The binder covers a surface of a gammaproteobacterial MobA-like NTP transferase domain-containing protein where strands lie beside the end of a helix and the loop that follows it. This surface mixes aromatic and aliphatic side chains with charged ones, and the binder is a helical minibinder of 64 residues. All structures and outcomes described here are computed predictions, plausible but untested by experiment.

Target sequence: MRIGALLLAAGFSSRFGGVKLLAALDSGTRVFDQTFARLQAAVPETVVLTRPELSSELDATARRVEVFSEAERGMGATLAFGMQFTGGWDACMICLSDMPFIASDTYRTLAEQATSDSILLPECDGETGNPVVFGSAFFSELGKLSGDAGGKVLIRQHPDKVIKLKLQDRAILMDIDTPQDLAQLQASQT

Starting binder sequence: MFSPEELYEFYEENGMEGLARLMRSSGLSRRENRRLAREFISYAWRVKGEKLDYFEFERLLEAQ

The two are predicted to dock like this:
């Protein structure tokens, strides 16, 4: 089983008051850099998908940064663009770059449980979160996504292929939207 | 400089290892070779419908 990751770093941060991926955690590490470091430790074949305006800021911290010039078209378009880099993979982990508190062991457990013919959803306290792992059976459909429609479309279309993995890591539910979210999430980590 | 089509034609005749060897000898920077590799992989997929192994090709480009 060869498992790779697409790390979505092309979003726009309208409610954060700046580029949230570049915001520093209390440790001094940027949101993006901590997310990437924890993911990369578990999934060495990781491709960062970003927009032109961010490429120089992310290049120093990621080995494989691919730029999608049409990122404003939405998450579905960015993901479809990323599917050209999945050759040889048996499954693809779709990761959000604004989730710096997910443990490396969480990424590793999801990668270990992935199969080529299923959709693996992490679940904590009865709620599903991120990242989601799509088996290679779904790569063609992921490549056809457009607009803002992310992987949720495929999850809804294939309920019999969805496997929920119960985890203790609540960080799978915790994305950052505002500076207050970041402050609250950091406080809860101590 | 090679176009994605020229790289694909060379790949068809020589395989990924042959193309990687050509690109290693090109004198281009690592960054430029990664850019050409991406364009080649994208061309193979978009135009020829062939999904190539990007990480395998990158490993071949970095070989001595």
């Amino acid at each position: 089983m060869r498992i790779g990751a697409l790390l979505l770093a092309a979003g726009f941060s309208s409610r954060f008051g700046g580029v949230k991926l570049l915001a520093a955690l209390d440790s001094g590490t940027r949101v993006f850099d901590q997310t990437f470091a924890r993911l990369q430790a578990a999934v060495p074949e990781t491709v960062v998908l970003t927009r032109p305006e961010l490429s120089s800021e992310l290049d120093a911290t990621a080995r494989r940064v691919e730029v999608f010039s049409e990122a404003e078209r939405g998450m579905g378009a960015t993901l479809a663009f990323g599917m050209q880099f999945t050759g040889g993979w048996d499954a693809c982990m779709i990761c959000l770059s604004d989730m710096p508190f997910i443990a490396s062991d969480t990424y590793r457990t999801l990668a270990e449980q992935a199969t080529s013919d299923s959709i693996l959803l992490p679940e904590c306290d009865g709620e599903t979160g991120n990242p989601v792992v799509f088996g290679s059976a779904f790569f063609s459909e992921l490549g056809k996504l457009s607009g803002d429609a992310g992987g949720k479309v495929l999850i809804r279309q294939h309920p019999d292929k969805v496997i929920k993995l119960k985890l203790q890591d609540r960080a799978i539910l915790m994305d950052i939207d505002t500076p207050q979210d970041l402050a609250q999430l950091q406080a809860s980590q101590t | 400089m090679f176009s994605p089509e020229e790289l694909y034609e060379f790949y068809e005749e020589n395989g990924m290892e042959g193309l990687a060897r050509l690109m290693r000898s090109s004198g281009l920077s690592r960054r430029e070779n990664r850019r050409l590799a991406r364009e080649f992989i994208s061309y193979a997929w978009r135009v020829k419908g062939e999904k190539l192994d990007y990480f395998e090709f990158e490993r071949l480009l970095e070989a001595q």

In the starting design, the binder's third helix presents R38 to target E66, and S42 and W45 to target Q84. The following loop places K51 and D53 against target G87. The fourth helix brings Y54, F55 and E58 to the region around target R64.

Trial 1 makes the substitution F55W in the binder's fourth helix, and the variant ranks lower than the starting design. The phenylalanine rests against target E45, V47, R64 and W89, whereas with tryptophan the binder cannot be placed reliably. Both side chains are aromatic, so the larger indole probably fits this space poorly. F55 is retained.

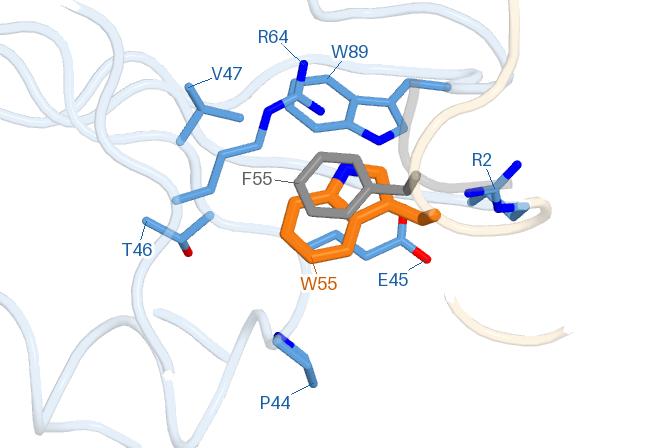
F55W among target E45, V47, R64 and W89, with the old side chain in gray, the new one in orange and target residues in blue. Throughout, dashed lines are the polar contacts of just the one model drawn; the discussion ignores those that don't recur across predictions.

In trial 2, E58S in the same helix is predicted to be tolerated. The glutamate lies along target R64 and forms a salt bridge with it, while the short, neutral serine only grazes that arginine. The ion pair therefore seems dispensable in this background. With nothing gained, the starting design remains the best design so far.

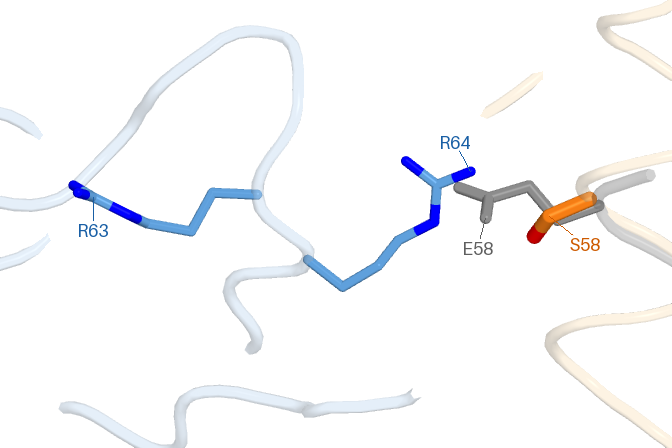
E58S beside target R63 and R64.

Trial 3 introduces F55E, and predicted binding is weaker. The ring that met target V47 and W89 gives way to a carboxylate, and no dependable bound arrangement emerges. Glutamate is costly to remove from water and may also be repelled by target E45. Together with the tryptophan result, this suggests that both size and nonpolar character matter, and F55 stays.

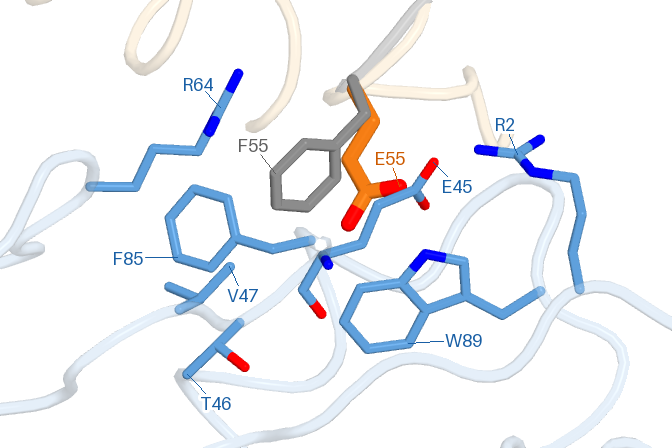
F55E superimposed on the earlier design's pose, near target E45, V47, R64 and W89.

With R38I in the binder's third helix, trial 4, computed binding goes down. Arginine lies against target E66 and pairs with its charge; the isoleucine variant has no well-defined position on the target. A short, branched hydrocarbon offers neither the reach nor the charge to engage that glutamate, which probably accounts for the loss. The substitution is dropped.

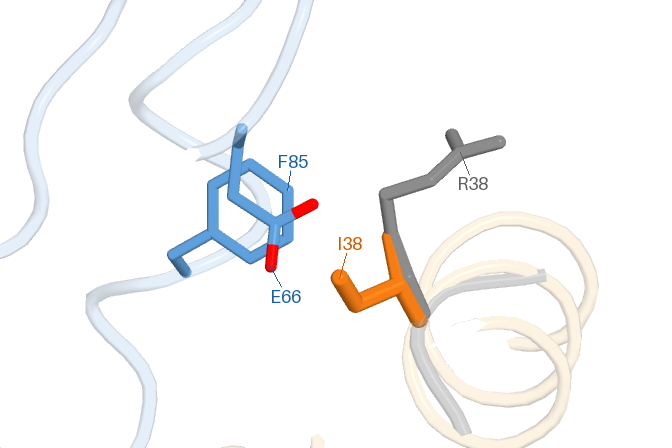
R38I laid onto the earlier design's pose, with target E66 and F85.

Trial 5 reverses a charge earlier in the third helix with R31D, and the ranking is essentially unchanged. Neither arginine nor aspartate makes a lasting contact with the target here, which may be why so large a chemical change matters so little. The binder keeps R31.

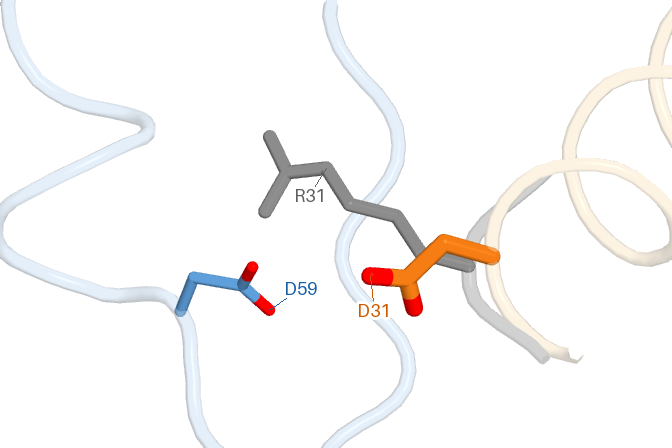
R31D shown with target D59.

R38N, in trial 6, is predicted to be damaging. The parent has a salt bridge to target E66, but the asparagine variant yields no trustworthy complex. Since a polar amide fares poorly just as isoleucine does, polarity alone appears insufficient, and the position likely depends on arginine's length, its positive charge or both. R38 is kept.

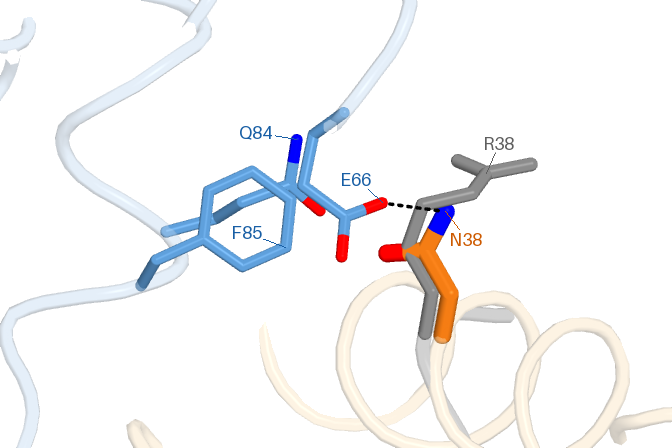
R38N near target E66, Q84 and F85.

Trial 7 tests R30Q, and computed binding stays about level. This position near the start of the binder's third helix has no persistent contact with the target as either arginine or glutamine, so removing the charge apparently costs the interface nothing. The starting design is still the best design so far.

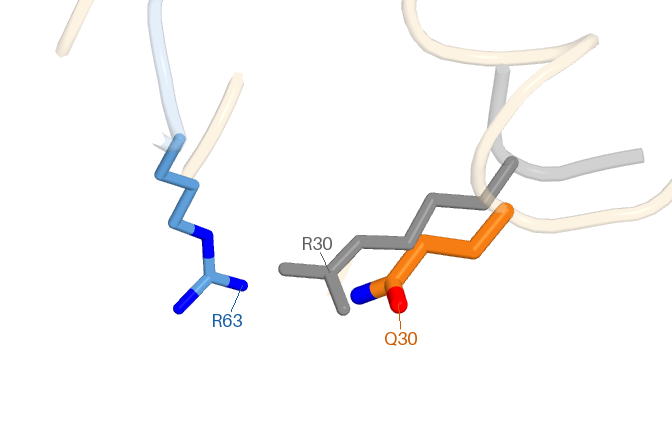
R30Q shown with target R63.

Trial 8 places K51R in the loop between the binder's third and fourth helices, and the variant ranks higher. Lysine hydrogen-bonds to the backbone of target M83 and to target T86, and touches target G87. Arginine instead lies against target F139. Its flat guanidinium group is well suited to an aromatic neighbor, and this contact may outweigh the lost hydrogen bonds. K51R is carried forward.

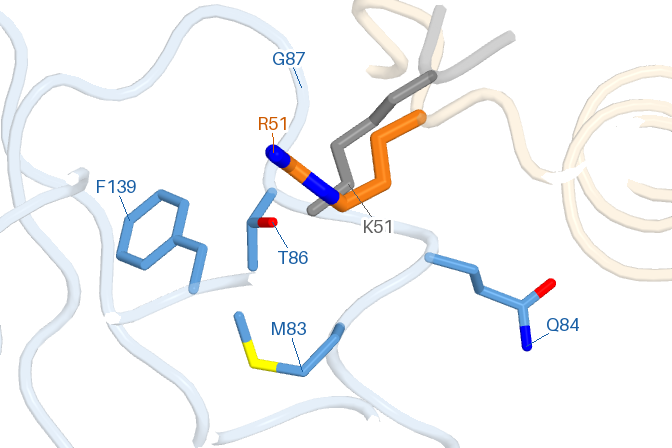
K51R with target M83, T86, G87 and F139.

In trial 9, D53L in the same loop makes predicted binding much weaker. Aspartate forms a salt bridge with target R2 and sits against target G87, while the leucine variant cannot be positioned with confidence. Leucine has no charge to offer the arginine, and its bulk may be awkward so close to the target's loop. D53 is retained.

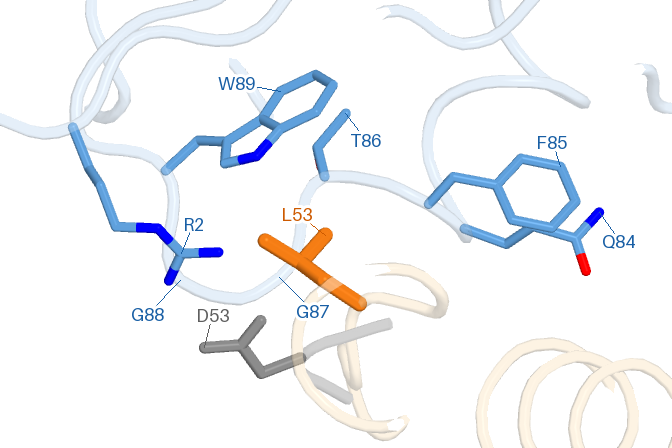
D53L overlaid on the earlier design's pose, near target R2, G87 and W89.

Trial 10 makes the substitution I41L in the third helix, which ranks about the same as the best design so far. Isoleucine brushes target Q84 and F85, and leucine brushes only Q84. Such marginal contacts seem to discriminate little between the two isomers, and I41 remains.

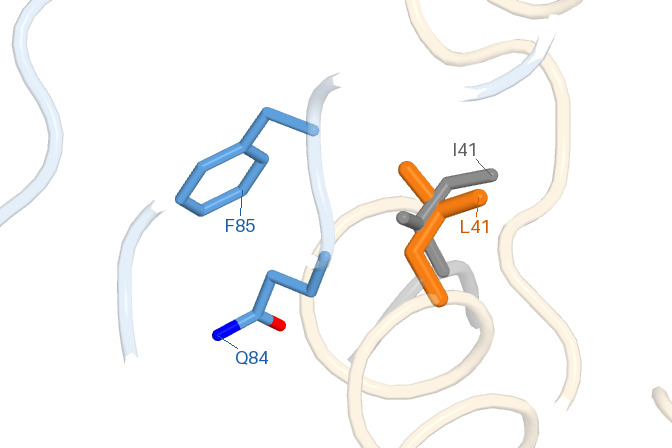
I41L beside target Q84 and F85.

W45F, further along that helix, is predicted in trial 11 to be advantageous. The binder's tryptophan rests on target Q84, whereas phenylalanine meets both Q84 and M83. The smaller ring plausibly settles more closely against the target helix, where methionine is a suitable nonpolar partner. W45F joins K51R in the best design so far.

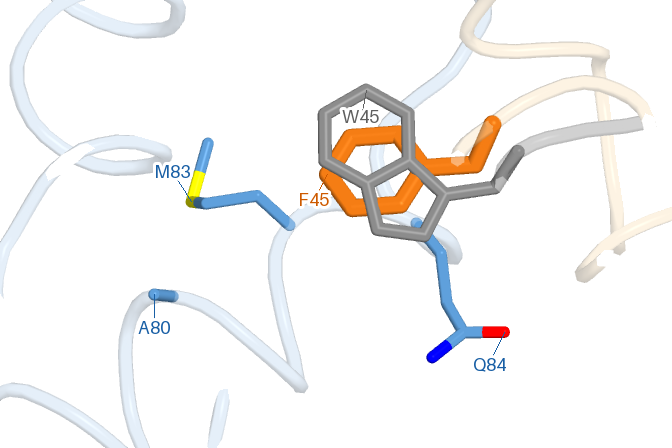
W45F against target A80, M83 and Q84.

Trial 12 combines S42A in the third helix with E58D in the fourth, and computed binding goes up. Binder S42, initially hydrogen-bonded to target Q84, by now only skims it, as does alanine. Aspartate preserves the salt bridge to target R64 with a shorter side chain. Elsewhere, binder R38 gains a hydrogen bond to the backbone of target V65, I41 settles onto target F85, and Y54 onto target E66. Alanine may steady its helix, or aspartate may draw the surfaces together, but their effects cannot be separated. Both are carried forward.

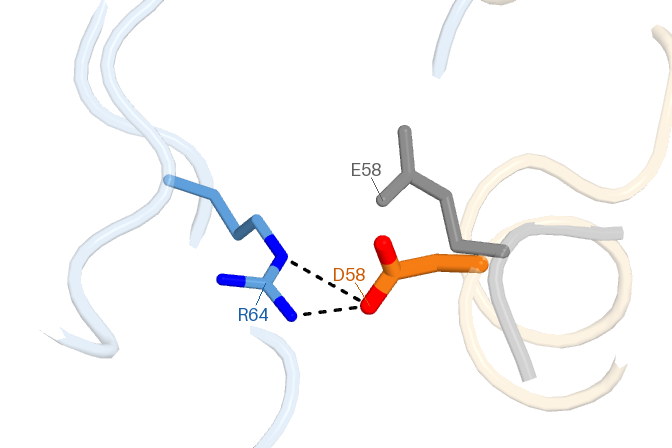
E58D beside target R64.

In trial 13, the D58V variant ranks far lower. Valine still touches target R64 but cannot form the salt bridge. Binder R38 also loses its hydrogen bond to target V65, Y54 its packing against target E66, and F55 a contact with target T46. Because serine is tolerated here in the starting design, lost charge alone is an incomplete explanation. The branched, nonpolar valine may unsettle the wider interface, or the current design may rely more on the ion pair. D58 stays.

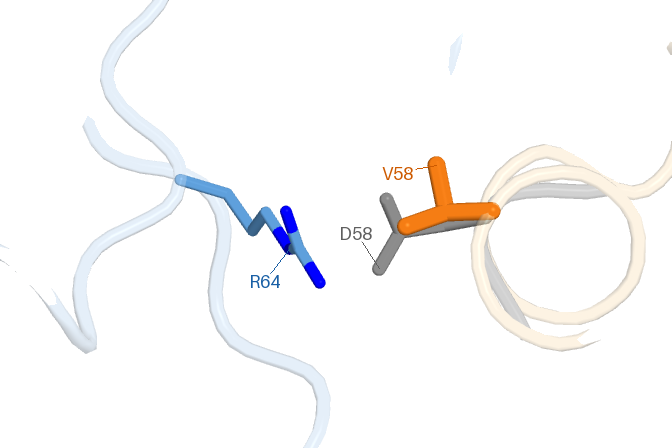
D58V beside target R64.

Trial 14 introduces L52I in the binder's loop, and predicted binding is stronger. Leucine and isoleucine both make only glancing contact with target Q84 and G87, so the contacts do not explain the result. One possibility is that branching nearer the backbone restrains the loop that carries R51 and D53. L52I becomes part of the best design so far.

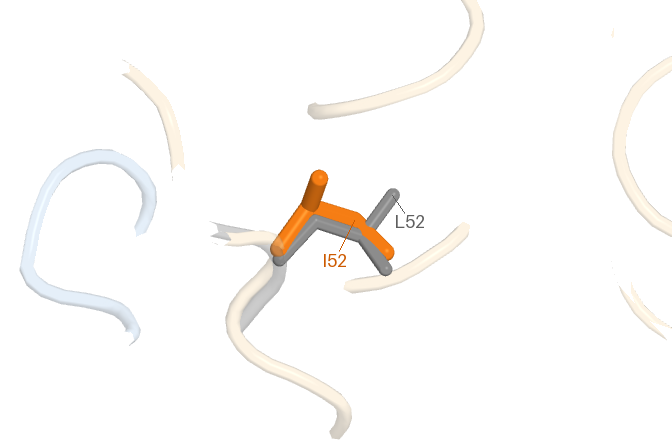
L52I, with no target residue near enough to be drawn.

With Y54W in the fourth helix, trial 15, computed binding goes down. Tyrosine lies among target V47, R64, E66 and F85 and hydrogen-bonds to E66. Tryptophan keeps only the F85 contact, and neighboring binder F55 loses touch with target T46. The site appears to suit a single ring with a hydroxyl at its tip better than a broad indole. Y54 is retained.

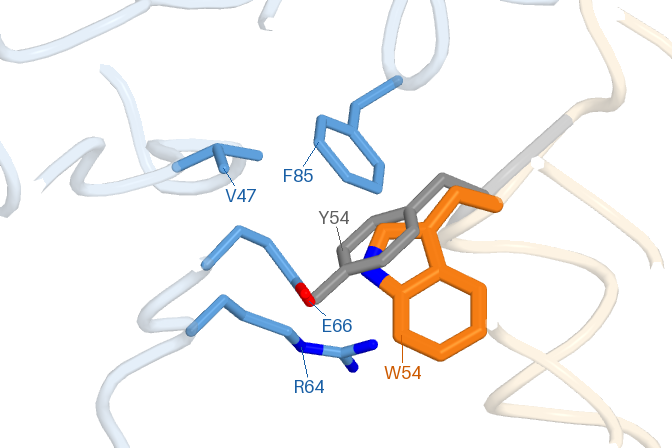
Y54W among target V47, R64, E66 and F85.

Trial 16 repeats D53L in the updated background, where it is predicted to be severely damaging. Aspartate still pairs with target R2 and lies against target G87, and leucine again leaves the binder's placement uncertain. The substitutions adopted since trial 9 do not appear to relieve the dependence on this aspartate, which is kept.

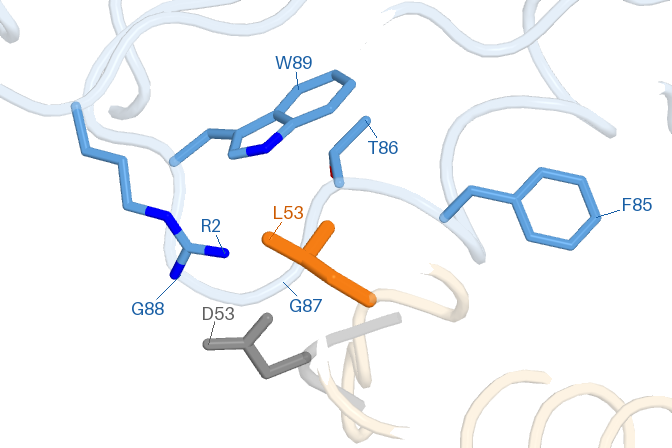
D53L superimposed on the earlier design's pose, with target R2, T86, G87 and G88.

Trial 17 pairs F45L with F55P, and predicted binding is far weaker. In the parent, binder F45 covers target M83 and Q84, and binder F55 meets target E45, T46, V47, R64 and W89. The variant gives no reliable bound structure. It lacks both rings, and proline may also distort the fourth helix, although the loss cannot be assigned to either substitution alone. Neither is adopted.

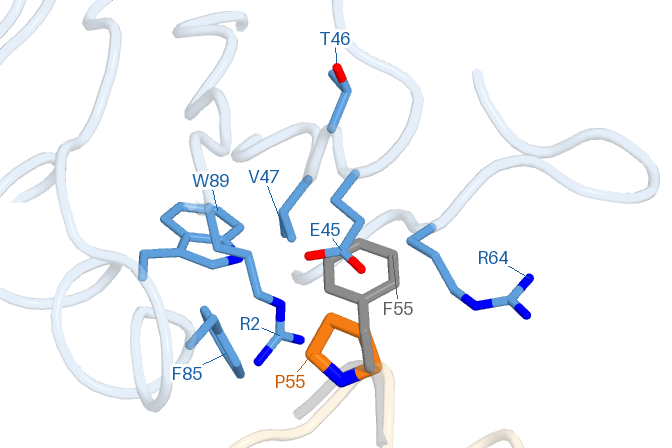
F55P laid onto the earlier design's pose, near target E45, T46, V47, R64 and W89.

The best design overall is the one from trial 14, carrying S42A, W45F, K51R, L52I and E58D. It ranks far higher than the starting design, and its interface is predicted with confidence.

Final binder sequence: MFSPEELYEFYEENGMEGLARLMRSSGLSRRENRRLAREFIAYAFRVKGERIDYFEFDRLLEAQ

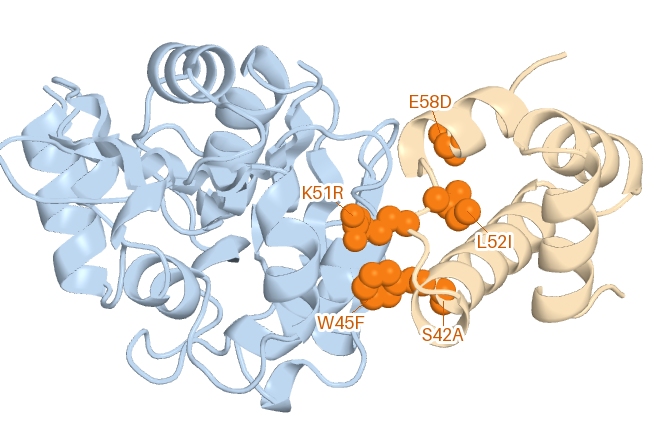
The whole final complex, with the target in pale blue, the binder in pale orange and side chains that differ from the start as orange spheres.

For this target, the predictions favor single aromatic rings surrounded by complementary charges. Binder position 55 prefers phenylalanine against target V47 and W89, and position 54 prefers tyrosine, which lies against target F85 while hydrogen-bonding to target E66. Phenylalanine at binder position 45 suits target M83 and Q84. Around these rings, the favored pairs are binder R38 with target E66, binder D53 with target R2, and binder R51 with target F139. Binder D58 adds a salt bridge to target R64 and is favored in combination with A42, while isoleucine is preferred to leucine at position 52 for reasons that remain unclear.

The predictions argue against tryptophan at binder positions 45, 54 and 55, an acidic residue at 55, shorter neutral residues at 38, and aliphatic replacements for the aspartates at 53 and 58. Binder positions 30, 31 and 41 accept the substitutions tried without benefit. Binder R34 remains close to the like charge of target R64, a possible repulsion that no trial examines.